# Side-chain replacements in a minibinder against a BFN domain-containing protein

The starting design is an 85-residue minibinder modelled against a BFN domain-containing protein from Thermotogales. Its third strand pairs with a target strand, with its second helix packed alongside. All structures and binding effects described here come from prediction, not experiment.

Target sequence: MIGYLAVTKIDNKHLGGFLVVNDIGIPVEFKYSEPVTPTRLQEIIYGSSLEYYLHVEIIAKGLIQKSESRPEVILVQDPNLLFDKNIVYVSALPQGVAEKREASEAIINLSGMSLKLMVSENFKLDDTVIEKIRELSSKIDILEPFDRIERALEYVCESQEK

Starting design: QEEAERREFVRAVARFFRDSLSQPPGSSSEITLSYRGVTARLRYEAFRRDGFDFPIHSLRLLEPADSELAAEALEIFLGFGFREQ

Co-folded model of the target and the binder:
Amino acid sequence: MIGYLAVTKIDNKHLGGFLVVNDIGIPVEFKYSEPVTPTRLQEIIYGSSLEYYLHVEIIAKGLIQKSESRPEVILVQDPNLLFDKNIVYVSALPQGVAEKREASEAIINLSGMSLKLMVSENFKLDDTVIEKIRELSSKIDILEPFDRIERALEYVCESQEK
Amino acid sequence: QEEAERREFVRAVARFFRDSLSQPPGSSSEITLSYRGVTARLRYEAFRRDGFDFPIHSLRLLEPADSELAAEALEIFLGFGFREQ
């Protein structure tokens, strides 16, 4: 199973989503946090560290804890979320970029794009993880679930305002 | 009949989260529902950490075989069925 994790700020509201899909891309778990607006005191206490702490230490870690699916790999589009060895940063590159493989990063060719993969420099990117990503990408658009999460989070914020 | 079954599922999801939101911080709740062969486990956690209160809403689909029914259950869970005028 592969997970997708996104954390975002819409206006002054902070929230995140966590989607898990099976090996053929069918959703099996979705978690989201309700939007959080920091208090004035929290803004003062955390200062410039507020967004990082809230997104990483609170929201992201809160969302992935006690996951029933327990995905082997969690994909993110924010390198600040690379706090664990099973979390992989992914970024789209133009078609035709050469493949490459280093200890903590790789560039792989998919249909219609190249994909940059990266783990924290403190970890090594496992070849079995790359293989799982290639296998899923043959079934679905590997990045589309991020768009689905973002749309869902926008909907949550809109529903809260009404 | 199928429409009635869908309305019953929407009501059950809405009731679960409405009842969950009335509970004190630190509480959690869970219910198992079924809709057209998809088993759905809903969870609510009144999560609190370091002075931040942010409830977490969870849906788990147990062995979904049909991606269209899985997507429909997710849409209902996300509150598309909760949005009443």

Binder residues 55, 57, 59 and 61 form backbone hydrogen bonds with the target's Glu34, Tyr32, Phe30 and Val28, respectively. The binder's Phe52 and Phe54 lie against target helices, while its Leu74, Phe77 and Leu78 cover target Phe30. Each variant below alters the current lead, the best binder so far, and is compared with it.

## Arginine 49 to proline, phenylalanine 54 to leucine, leucine 61 to methionine and arginine 83 to alanine

This variant is predicted to diminish binding sharply. The pose shifts: binder residue 49 leaves target Ile58 for Gly62 and Gln65, and residue 54 loses target Val36. Proline lacks a backbone hydrogen donor and may distort the second strand, but no replacement is isolated.

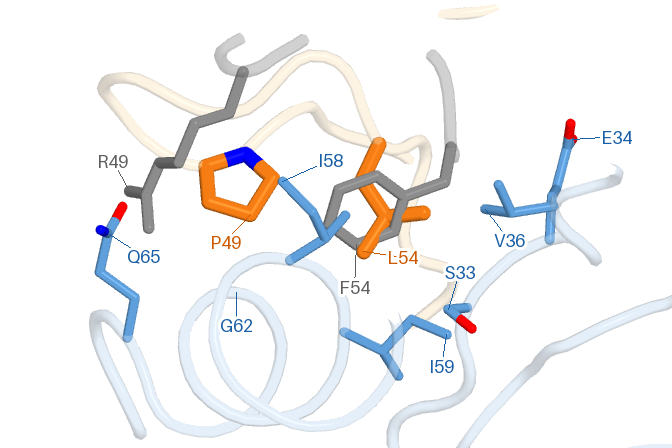
Phenylalanine 54 to leucine and arginine 49 to proline near target Val36, Ile58 and Gly62, with old side chains gray, new ones orange and target residues blue. Throughout, dashed lines are the polar contacts of just the one model drawn; some don't hold up in repeat predictions, and the text doesn't count them.

## Glutamate 30 to aspartate, phenylalanine 47 to methionine, arginine 49 to asparagine and serine 58 to alanine

Predicted binding falls steeply. The binder's Met47 loses the packing that phenylalanine made against target Gly62, and its Asn49 hydrogen-bonds to the backbone of target Ile58. The binder moves, breaking its Asp50 hydrogen bond to target Tyr53 and its Arg41 salt bridge to target Glu68.

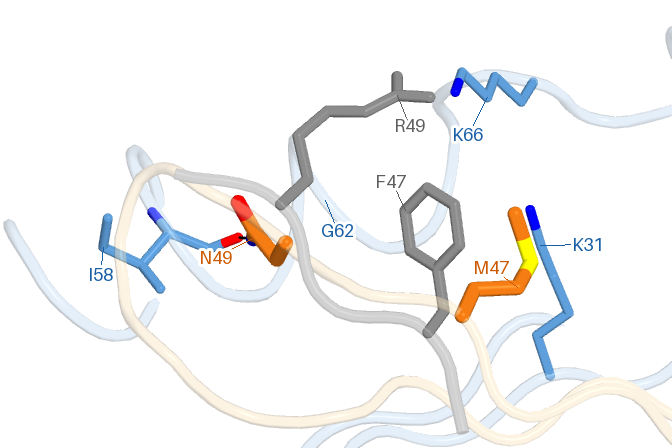
Arginine 49 to asparagine and phenylalanine 47 to methionine near target Ile58 and Gly62, with the old binder overlaid on the new pose.

## Aspartate 50 to methionine, phenylalanine 54 to leucine, histidine 57 to serine and arginine 60 to leucine

Together these leave predicted binding essentially unchanged, and are not kept. Side-chain hydrogen bonds to the target's Tyr53, Glu34 and Val28 disappear, suggesting that they are dispensable in this combination. The binder's Leu54 still packs against target Ile58 and Ile59, plausibly preserving enough nonpolar contact.

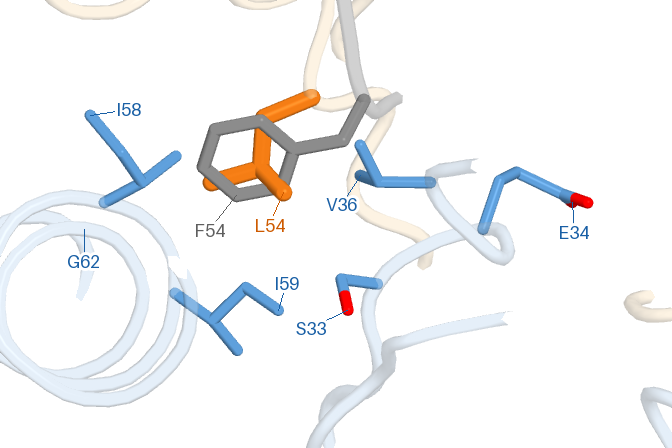
Phenylalanine 54 to leucine beside target Ser33, Val36, Ile58 and Ile59.

## Arginine 83 to histidine

The replacement is predicted to diminish binding greatly, leaving no reliable placement of the binder. The original loop arginine only grazes target Tyr155 and Ser159, so its contacts do not explain the loss.

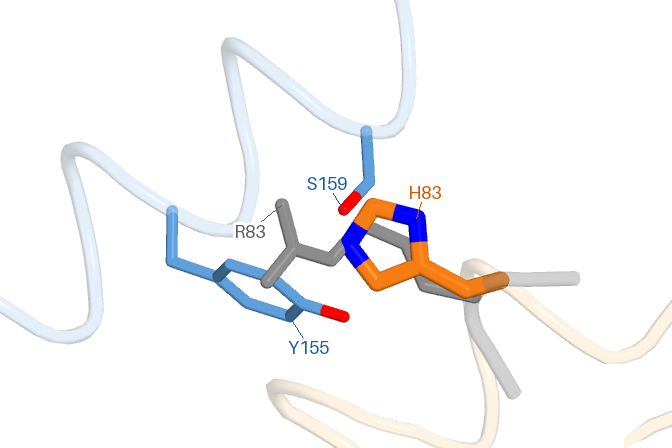
Arginine 83 to histidine near target Tyr155 and Ser159, with the variant overlaid on the earlier pose.

## Phenylalanine 54 to tyrosine

One added hydroxyl brings a large predicted loss of binding and an uncertain pose. The binder's phenylalanine sits among target Ser33, Val36, Ile58 and Ile59. Given that leucine is tolerated in one combination, this mostly nonpolar pocket may lack room or a partner for a polar tip.

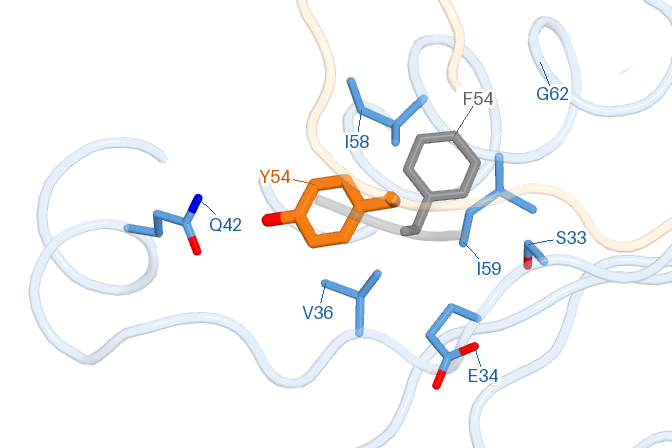
Phenylalanine 54 to tyrosine among target Ser33, Val36, Ile58 and Ile59.

## Leucine 59 to tyrosine

Binding is predicted to diminish severely, and no dependable complex emerges. The binder's Leu59 pairs with target Phe30 through its backbone, which tyrosine could also do. The larger ring might instead disturb packing around the strand.

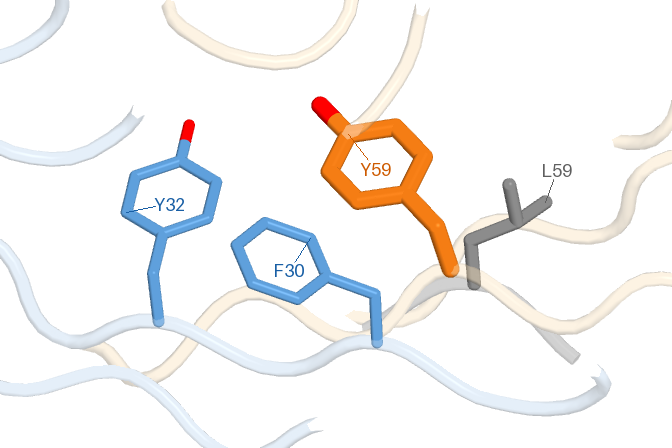
Leucine 59 to tyrosine beside target Phe30 and Tyr32.

## Glycine 51 to asparagine, phenylalanine 54 to methionine, leucine 74 to methionine and phenylalanine 77 to leucine

The model predicts much weaker binding and cannot place this variant with confidence. The replacements affect the binder loop that hydrogen-bonds to target Gln42, the pocket by target Ile58 and the helix over target Phe30. Losing glycine's flexibility or either aromatic ring could contribute.

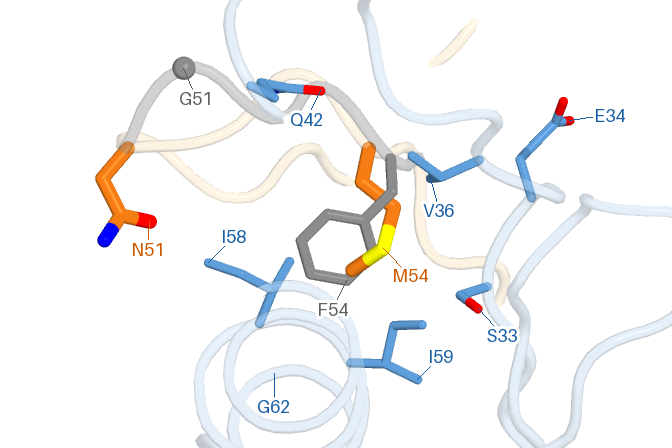
Phenylalanine 54 to methionine and glycine 51 to asparagine near target Val36, Gln42 and Ile58.

## Phenylalanine 77 to arginine

Arginine here is predicted to diminish binding. The binder's phenylalanine packs against target Phe30 and Tyr32, whereas arginine offers only a hydrogen bond to Tyr32. That bond probably compensates poorly for the lost aromatic surface.

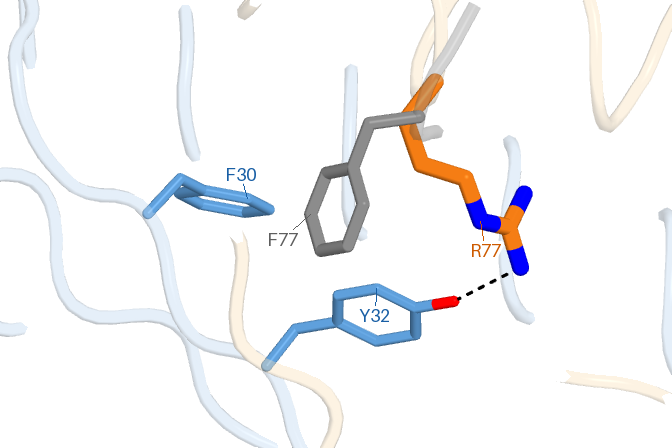
Phenylalanine 77 to arginine beside target Phe30 and Tyr32.

## Arginine 43 to leucine, arginine 49 to methionine, phenylalanine 54 to methionine and phenylalanine 77 to glutamate

Predicted binding drops markedly, with no trustworthy pose. Leucine cannot keep the binder's Arg43 salt bridge to target Glu68, and glutamate introduces charge where phenylalanine meets target Phe30 and Tyr32. Both residues changed to methionine originally touch target Ile58, so the cause remains unresolved.

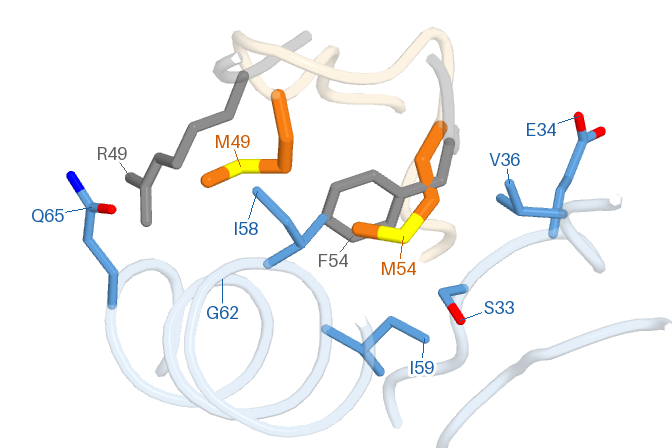
Phenylalanine 54 to methionine and arginine 49 to methionine near target Val36, Ile58 and Gly62.

## Proline 55 to arginine

This replacement is predicted to boost binding, and the variant becomes the current lead. Like proline, the binder's arginine packs against target Glu34 and pairs with its backbone, so the contacts say little about the gain. Arginine may suit the strand better, and its positive charge may complement the glutamate.

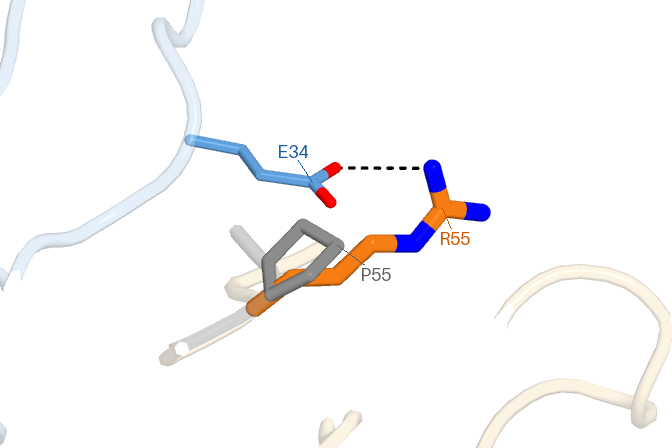
Proline 55 to arginine beside target Glu34.

## Leucine 21 to arginine, arginine 55 to aspartate, leucine 61 to phenylalanine and alanine 70 to glutamate

A large decline in binding is predicted. The binder's Asp55 keeps the backbone pairing but places negative charge beside target Glu34. Binder residues 64, 70 and 74 also lose packing on the target stretch from Ile26 to Val28. Either effect could matter.

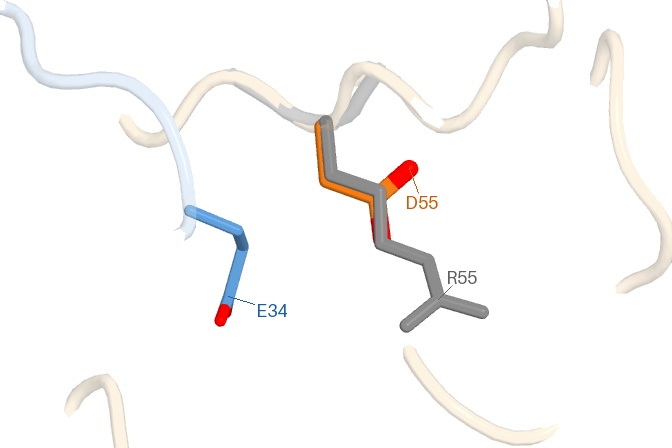
Arginine 55 to aspartate beside target Glu34.

## Leucine 74 to glutamate

The model expects this replacement to diminish binding. The binder's Glu74 still touches target Pro27 and gains a salt bridge to target Arg148, but loses leucine's contact with target Phe30. Covering that ring appears more valuable than the ion pair.

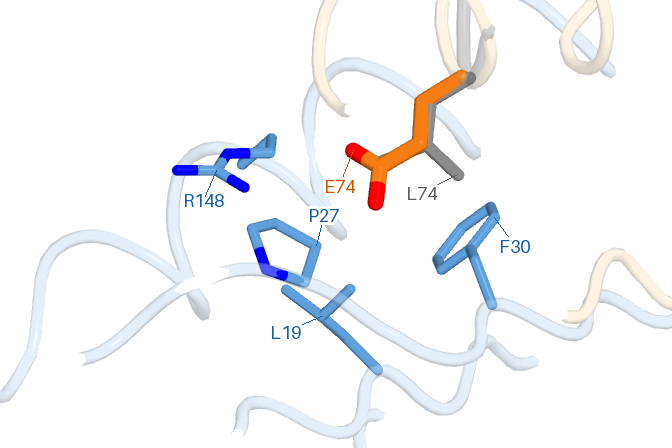
Leucine 74 to glutamate among target Pro27, Phe30 and Arg148.

## Phenylalanine 52 to arginine

Modelled binding weakens. The binder's phenylalanine packs against target Gln42, Tyr46, Leu50 and Leu54. Arginine instead touches target Ile58 and hydrogen-bonds to target Gln42 and the Thr37 backbone, apparently a poor exchange for filling a hydrophobic site.

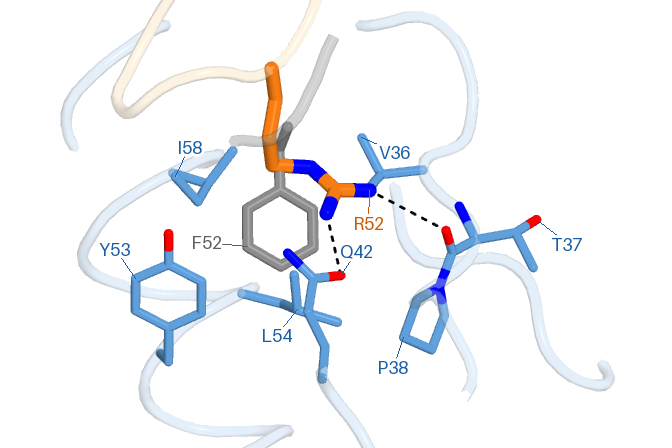
Phenylalanine 52 to arginine near target Thr37, Gln42, Leu54 and Ile58.

## Glutamate 45 to aspartate, histidine 57 to tryptophan, leucine 69 to valine and glycine 79 to glutamate

These replacements are predicted to boost binding, and all join Arg55 in the current lead. The binder's Trp57 loses histidine's side-chain hydrogen bonds but lays a broader ring against target Tyr32 and Glu34. Its Asp45 retains the salt bridge to target Lys66, while its Val69 and Glu79 make little or no target contact. Tryptophan is a plausible contributor, though untested alone.

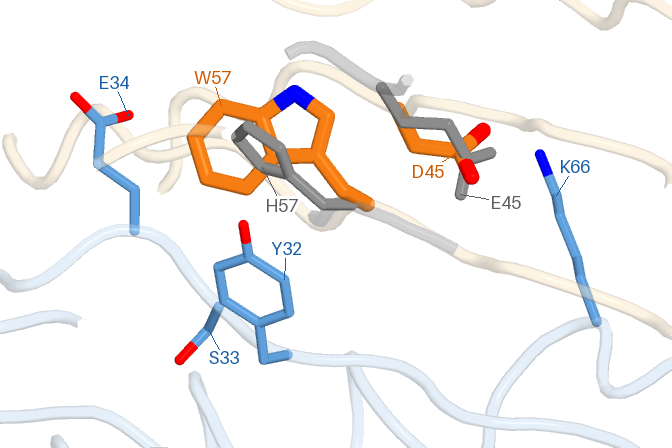
Histidine 57 to tryptophan and glutamate 45 to aspartate near target Tyr32, Glu34 and Lys66.

## Leucine 78 to valine

Predicted binding holds about level, and leucine is retained. The binder's shorter valine loses target Tyr32 but still packs against target Phe30 and Ala152, which seems sufficient.

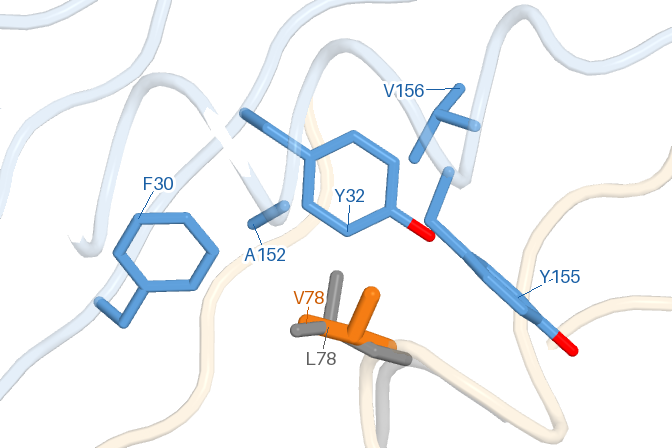
Leucine 78 to valine among target Phe30, Tyr32 and Ala152.

## The resulting design

The best design overall carries Asp45, Arg55, Trp57, Val69 and Glu79. It has a confidently modelled interface, in which its Arg55 forms a salt bridge with target Glu34, and is predicted to bind far better than the start.

Final design: QEEAERREFVRAVARFFRDSLSQPPGSSSEITLSYRGVTARLRYDAFRRDGFDFRIWSLRLLEPADSEVAAEALEIFLEFGFREQ

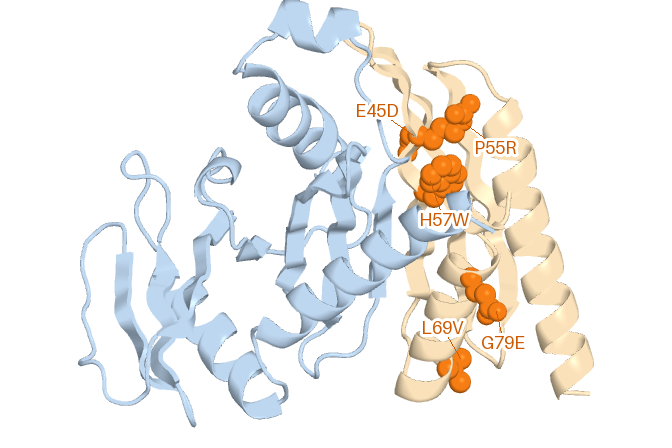
The final complex, with the target pale blue, the binder pale orange and side chains that differ from the start as orange spheres.

## What the target asks of a binder

The predictions favor a binder strand paired with target residues 28 to 34, flanked by hydrophobic side chains. On the binder, they favor phenylalanine at 52 against target Tyr46 and Leu54, and a nonpolar residue at 54 against target Ile58. Binder Leu74, Phe77 and either leucine or valine at 78 suit target Phe30. Near target Glu34, arginine is preferred at binder position 55, and tryptophan at 57 is supported as part of a group.

The predictions disfavor charged residues at binder positions 52, 74 and 77, even when new hydrogen bonds or salt bridges form. They also disfavor tyrosine at 54 or 59, histidine at 83 and, less certainly, aspartate at 55.